Engineer: What surface does the binder cover on this single-stranded DNA-binding protein from Erysipelotrichaceae?

Analyst: Mostly β-strands, with some adjoining loop. Every structure and binding outcome here is a computed prediction, not a measurement.

Engineer: The target is MINYMMLEGRLINDPQPIKLEKNLKLQFQLEFNYFGNKTGVINCSVWNEKAKELTYLEKGMKIVAAGSLVPLEWDNKKTGLKSHGHEFRITDARKID

The starting nanobody, numbered sequentially along its chain, is QVQLQESGGGLVQAGGSLRLSCVASGRHANVDEMVWFRQAPGKERKFVAAIVGGETNYAESVKGRFTISRDNAKNTVHLQMNSLKPEDTAVYYCHSENPFLKIEYWGKGTQVTVSS

Structure prediction before any mutation:
């Protein structure tokens, strides 16, 4: 069963590092094009050694990234409902521009 | 980056109805998860209603009287308020959050006043 995704996109925020015990997570959002002139945004994560390599990225930079789509769920105490989302878990990326 | 704007508040007699709207704007704004809160004078903000995807939740004090709905084409969420009571008097705020970036978005609020 295949779970693989590749996007070219632009960072819309500076990456945020998060230290989780022995792990490093780097989070940011990518803006990407679809259907000609339409744009979307996807939440992205990068882990550990690859996260260290990508800490130089900044808002506005363009990258090509590859990885997998990961579903997210969490209980939202404000709403009393379960919230849902997705993230692009990047395993390889390269700055372009 | 997301901006929320409420409208539809006003003065209404007890037993009356109002329809609030909250429009989300800004780059990649969406209304998949939206919440209404209200704040009476001197009180804390309290949950009123939420819509998350196709599911809704309501505070007990408004169940059966208020209905939250969404118009994705217009990035708008509505709160239909029926059988209004004086205790519903408050400033009503729409709220959204981005838990990924840990950012909360609040509208400026719209006043609802229910006279007896």
């Amino acid at each position: 069963m295949i779970n693989y995704m590749m996007l070219e996109g632009r960072l819309i925020n500076d990456p945020q590092p998060i230290k989780l015990e022995k792990n490093l997570k780097l989070q940011f959002q990518l803006e990407f094009n679809y259907f000609g002139n339409k744009t979307g945004v996807i939440n992205c994560s990068v882990w550990n050694e690859k996260a260290k390599e990508l800490t130089y990225l900044e808002k506005g930079m363009k990258i090509v990234a590859a990885g997998s789509l990961v579903p997210l769920e969490w209980d939202n105490k404000k709403t009393g409902l379960k919230s849902h989302g997705h993230e692009f878990r990047i395993t390889d990326a390269r700055k372009i521009d | 980056q997301v901006q929320l704007q409420e409208s539809g508040g006003g003065l209404v007699q007890a037993g009356g109805s109002l329809r609030l709207s909250c429009v989300a704007s800004g780059r990649h704004a969406n209304v998949d998860e939206m919440v209404w809160f209200r704040q009476a004078p001197g009180k804390e903000r309290k949950f009123v209603a939420a819509i998350v995807g196709g599911e809704t939740n309501y505070a007990e004090s408004v169940k059966g009287r208020f209905t939250i709905s969404r118009d994705n084409a217009k990035n708008t969420v509505h709160l239909q308020m029926n059988s209004l009571k004086p205790e519903d008097t408050a400033v009503y705020y729409c709220h959204s959050e981005n838990p990924f970036l840990k950012i909360e978005y609040w509208g400026k609020g719209t006043q609802v006043t229910v006279s007896s």

First comes Phe100 to Leu, in the binder's CDR3 loop. The start has no reliable pose to read contacts from. Is this a predicted upgrade or downgrade?

Analyst: A sideways move, so Phe stays. Leu100 lies against target Leu72 and Trp74, with its backbone hydrogen-bonded to Gln27, and presumably offers no advantage over another hydrophobic residue.

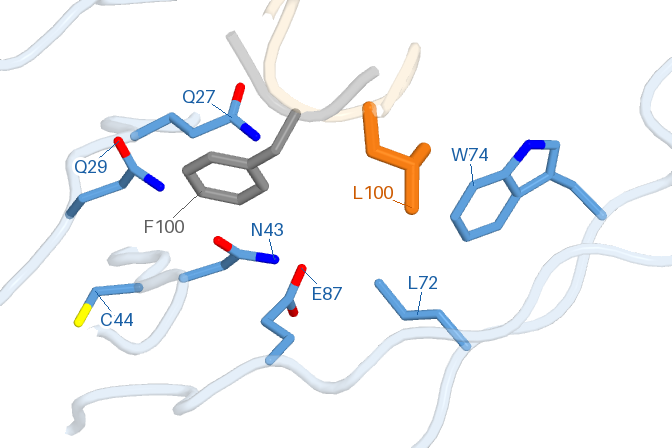
Phe100 to Leu near target Gln27, Leu72 and Trp74, with the old side chain gray, the new one orange and target residues blue. In every panel, a dashed line is a polar contact in that particular model; the description keeps to bonds found in a majority of the models.

Engineer: Its neighbor's contacts are equally unknown. What does Leu101 to Met do to predicted affinity?

Analyst: Raises it, making this the running best. Met101 rests on target Gln16, Gln27, Phe28 and Gln29, and its backbone hydrogen-bonds to Gln16. An unbranched, flexible chain may settle better on this largely polar patch.

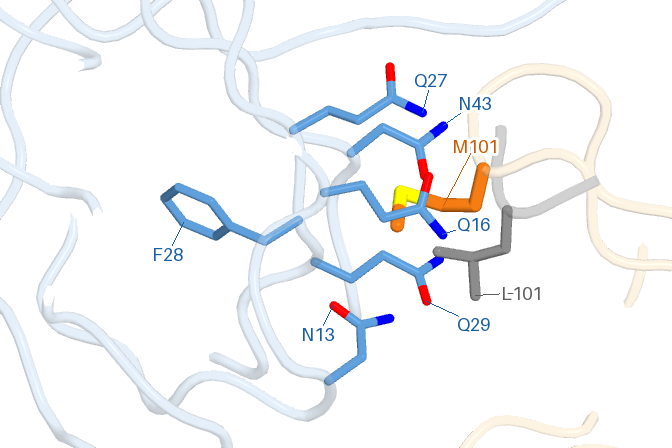
Leu101 to Met beside target Gln16, Gln27, Phe28 and Gln29.

Engineer: Phe100 now touches target Lys25, Gln27, Asn43, Cys44, Ser45, Leu72, Trp74 and Glu87. Does Phe100 to Tyr push predicted affinity up or down?

Analyst: Down, with no dependable pose. The added hydroxyl may be awkward to accommodate in such close surroundings.

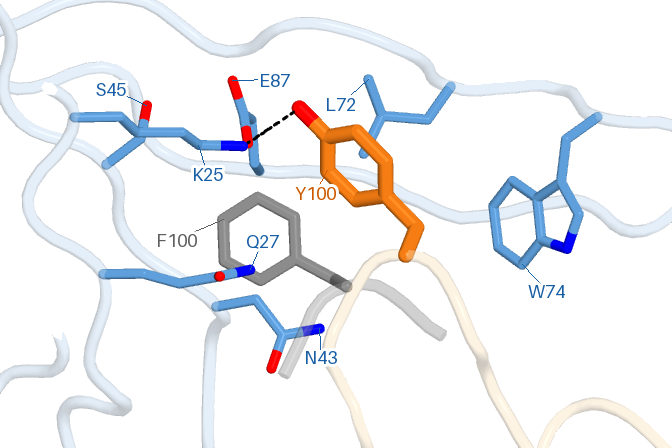
Phe100 to Tyr among target Gln27, Asn43, Leu72 and Trp74.

Engineer: In that same pocket, is binding predicted to improve with Phe100 to Ser?

Analyst: No, it is far worse, and the placement is uncertain. Serine probably leaves the hydrophobic surface of target Leu72 and Trp74 uncovered.

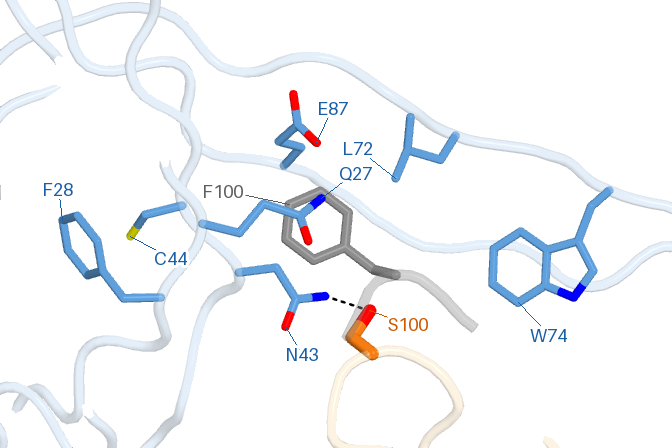
Phe100 to Ser near target Asn43, Leu72 and Trp74.

Engineer: Met101 spans target Gln16 and Gln27 through Gln29. Is Met101 to Ser an upgrade or a downgrade?

Analyst: A large predicted downgrade, without a settled pose. Serine retains the backbone for hydrogen bonding, so the likely loss is side-chain packing.

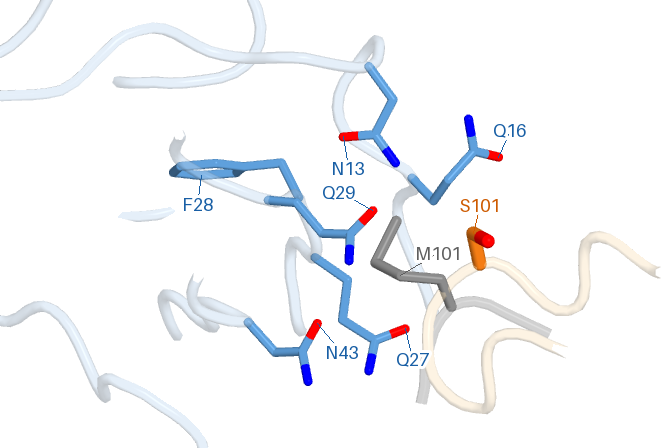
Met101 to Ser beside target Gln16, Gln27 and Gln29.

Engineer: In CDR2, Ala50 sits against target Thr79. What does Ala50 to Ile do to affinity?

Analyst: Lowers it sharply in the prediction, leaving no credible pose. A larger side chain may crowd the target's loop.

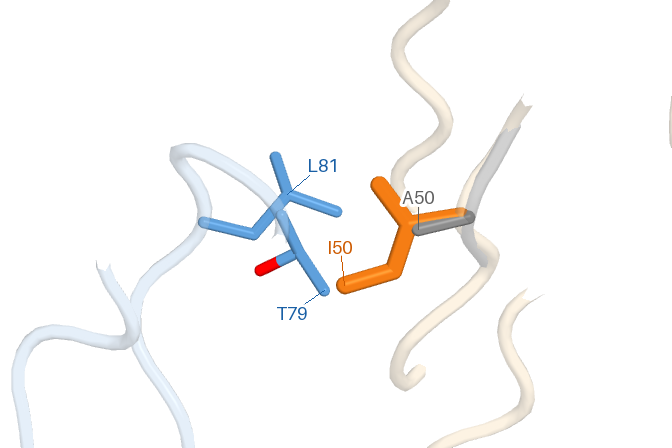
Ala50 to Ile, overlaid on the earlier pose, with target Thr79 and Leu81.

Engineer: In CDR3, Asn98 hydrogen-bonds to target Asn43. Which way does Asn98 to Ser push predicted affinity?

Analyst: Down, and the binder has no clear placement. Serine may be too short to take over the amide's role.

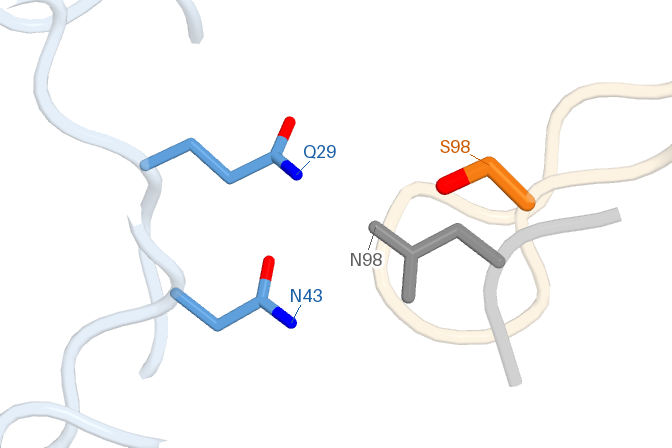
Asn98 to Ser near target Gln29 and Asn43.

Engineer: In CDR1, Arg27 forms a salt bridge with target Glu31 but lies near the like-charged Arg10. Is the design expected to bind better with Arg27 to Gly?

Analyst: No, far worse, with the pose unresolved. Losing the bridge, and perhaps loosening the loop, seems to outweigh any relief from repulsion.

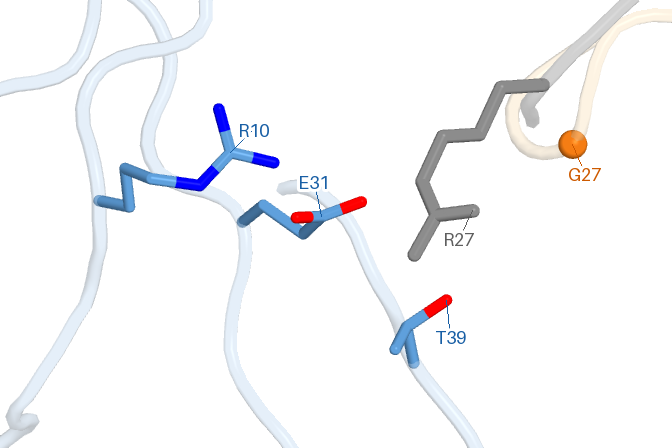
Arg27 to Gly near target Arg10 and Glu31.

Engineer: Back at the contact with target Thr79, is Ala50 to Trp an upgrade or a downgrade?

Analyst: A steep predicted downgrade, with no trustworthy pose. Together with Ile, it suggests there is little spare room here.

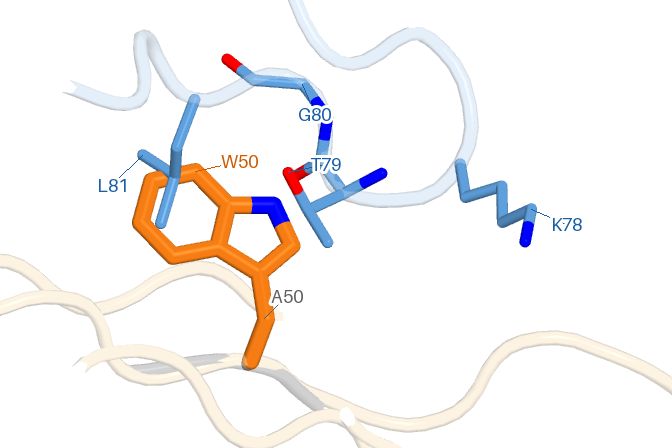
Ala50 to Trp, overlaid on the earlier pose, with target Lys78, Thr79 and Leu81.

Engineer: Glu33, in CDR1, hydrogen-bonds to target Asn76 and Ser83. What does Glu33 to Asp do to predicted affinity?

Analyst: Raises it, so Asp33 joins Met101 in the running best. Asp only grazes Ser83, while the binder's framework Phe47 gains contact with target Lys78. The target's loop may sit differently, but these contacts don't clearly explain the gain.

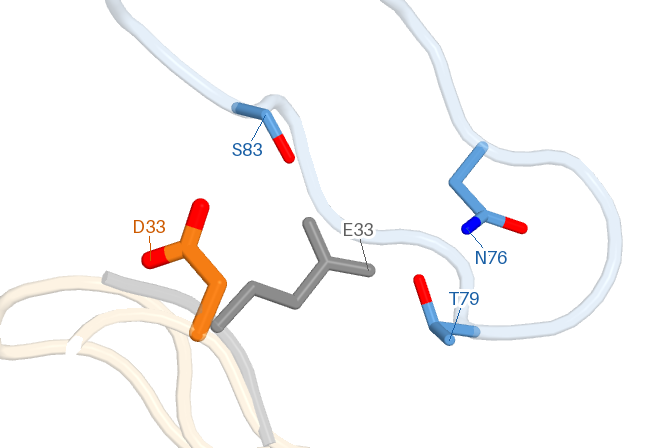
Glu33 to Asp near target Asn76, Thr79 and Ser83.

Engineer: Phe100 now meets target Gln27, Asn43, Cys44, Leu72, Trp74 and Glu87. With Asp33 present, does Phe100 to Tyr push affinity up or down?

Analyst: Far down, by prediction, and no firm pose emerges. The hydroxyl again seems a poor match for the pocket.

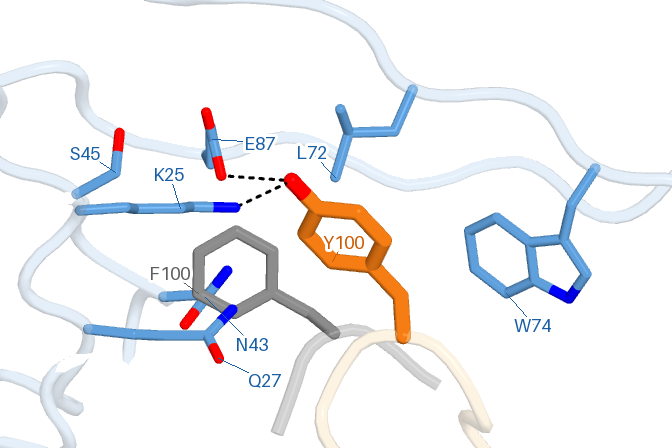
Phe100 to Tyr in the Asp33 design, among target Asn43, Leu72, Trp74 and Glu87.

Engineer: Asn98 still hydrogen-bonds to target Asn43. Is predicted binding better with Asn98 to Asp?

Analyst: No, much worse. Asp98 loses that bond and just brushes target Gln29. The binder's Glu104 gains a salt bridge to Lys78, but Phe47 leaves Lys78, and Phe100 leaves Leu72 and Trp74. Swapping an amide for a charge apparently disturbs the wider fit.

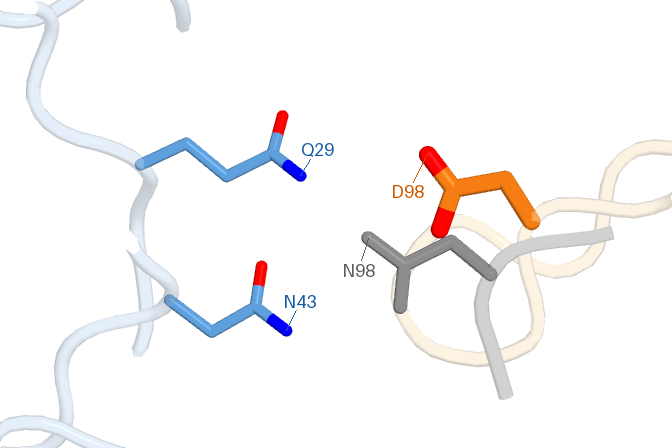
Asn98 to Asp near target Gln29 and Asn43.

Engineer: Asp33 makes only glancing contact with target Ser83. Is Asp33 to Arg a predicted upgrade or downgrade?

Analyst: Neither, so Asp stays. Arg33 hydrogen-bonds to Ser83, while the binder's Asn98 loses its bond to Asn43. These may offset each other, and charge seems not to be decisive at position 33.

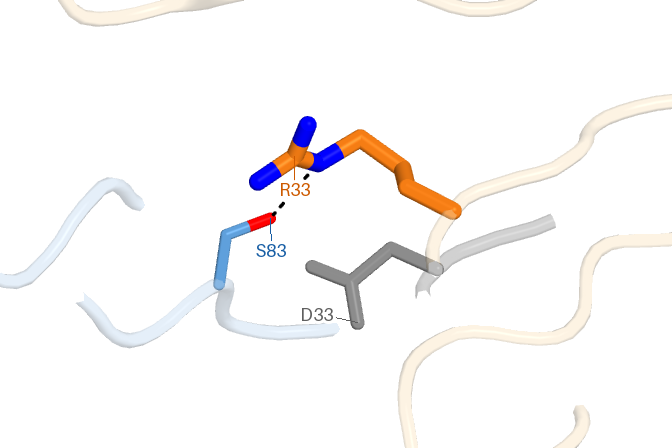
Asp33 to Arg beside target Ser83.

Engineer: In the running best, Asn98 keeps its bond to target Asn43. What does Asn98 to Leu do to affinity?

Analyst: Predicted affinity falls a long way, with no convincing pose. Leucine is similar in size but nonpolar, which probably suits the target's nearby amides poorly.

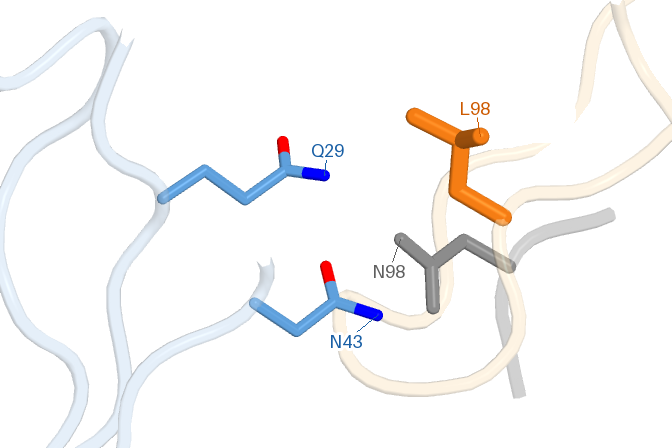
Asn98 to Leu near target Gln29 and Asn43.

Engineer: Val35, in CDR1, leans on target Thr79. Does Val35 to Thr push predicted affinity up or down?

Analyst: Up, and it enters the running best. Thr35 touches the same residue, so contacts alone don't explain it. A similar shape bearing a hydroxyl may suit the partly polar Thr79.

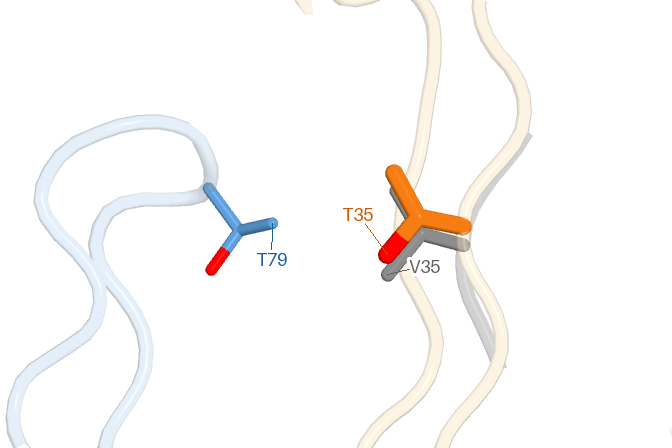
Val35 to Thr beside target Thr79.

Engineer: Phe100's neighbors are unchanged. With Thr35 present, is the design expected to bind better with Phe100 to Tyr?

Analyst: No, far worse. Tyr100 stays against target Leu72 and Trp74 and adds hydrogen bonds to Glu87 and the Cys44 backbone, but the binder's Met101 loses its backbone bond to Gln16. Accommodating the hydroxyl may displace CDR3, costing more than the new bonds return.

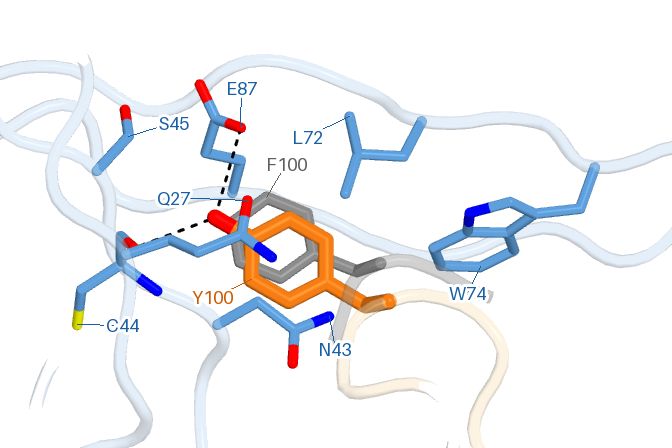
Phe100 to Tyr in the Thr35 design, among target Cys44, Leu72, Trp74 and Glu87.

Engineer: Asn98 now only skims target Gln29 and Asn43. Is Asn98 to Gln an upgrade or a downgrade?

Analyst: A predicted downgrade. Gln98 contacts Gln29 and hydrogen-bonds to Asn43, but the binder's Glu97 loses its bond to target Asn76. The longer amide may shift the loop, suggesting that Asn matters for fit beyond any single bond.

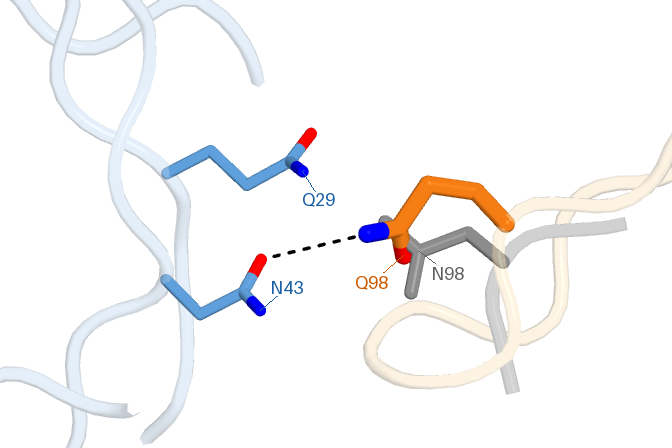
Asn98 to Gln near target Gln29 and Asn43.

Engineer: Which design is best overall?

Analyst: The one combining Leu101 to Met, Glu33 to Asp and Val35 to Thr. It is predicted to bind far better than the start, with moderate confidence in its interface.

Its sequence is QVQLQESGGGLVQAGGSLRLSCVASGRHANVDDMTWFRQAPGKERKFVAAIVGGETNYAESVKGRFTISRDNAKNTVHLQMNSLKPEDTAVYYCHSENPFMKIEYWGKGTQVTVSS

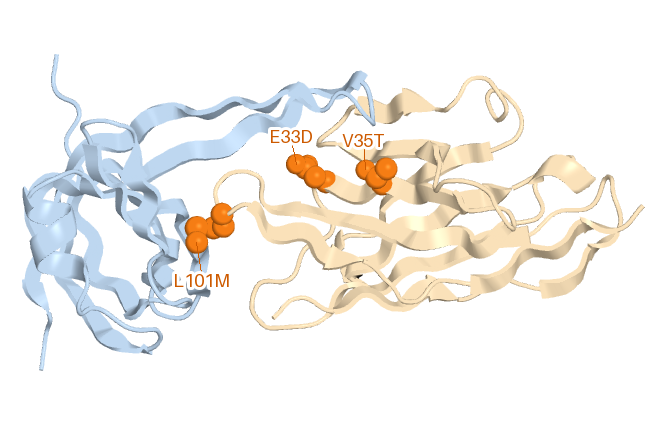
The final complex, with the target pale blue, the binder pale orange and the mutated side chains as orange spheres.

Engineer: What does this target want from a binder?

Analyst: On the strands, the predictions favor Phe100 against target Leu72 and Trp74, a long, flexible Met101 across Gln16 and Gln27 through Gln29, and a compact, neutral Asn98 near Asn43. They also favor a positive Arg27 opposite target Glu31.

Around the target's Thr79, they favor a small Ala50 and a polar Thr35, with Asp or Arg at binder position 33. The binder's His28, Phe37, Phe47, Val52, Asn57, Glu97 and Pro99 also make contact, though no mutation tests them.

They disfavor bulk at 50, Tyr at 100, any of the tested replacements for Asn98, and very small side chains at 27, 100 or 101. An extra hydrogen bond brings no predicted gain in the designs where a neighbor loses one.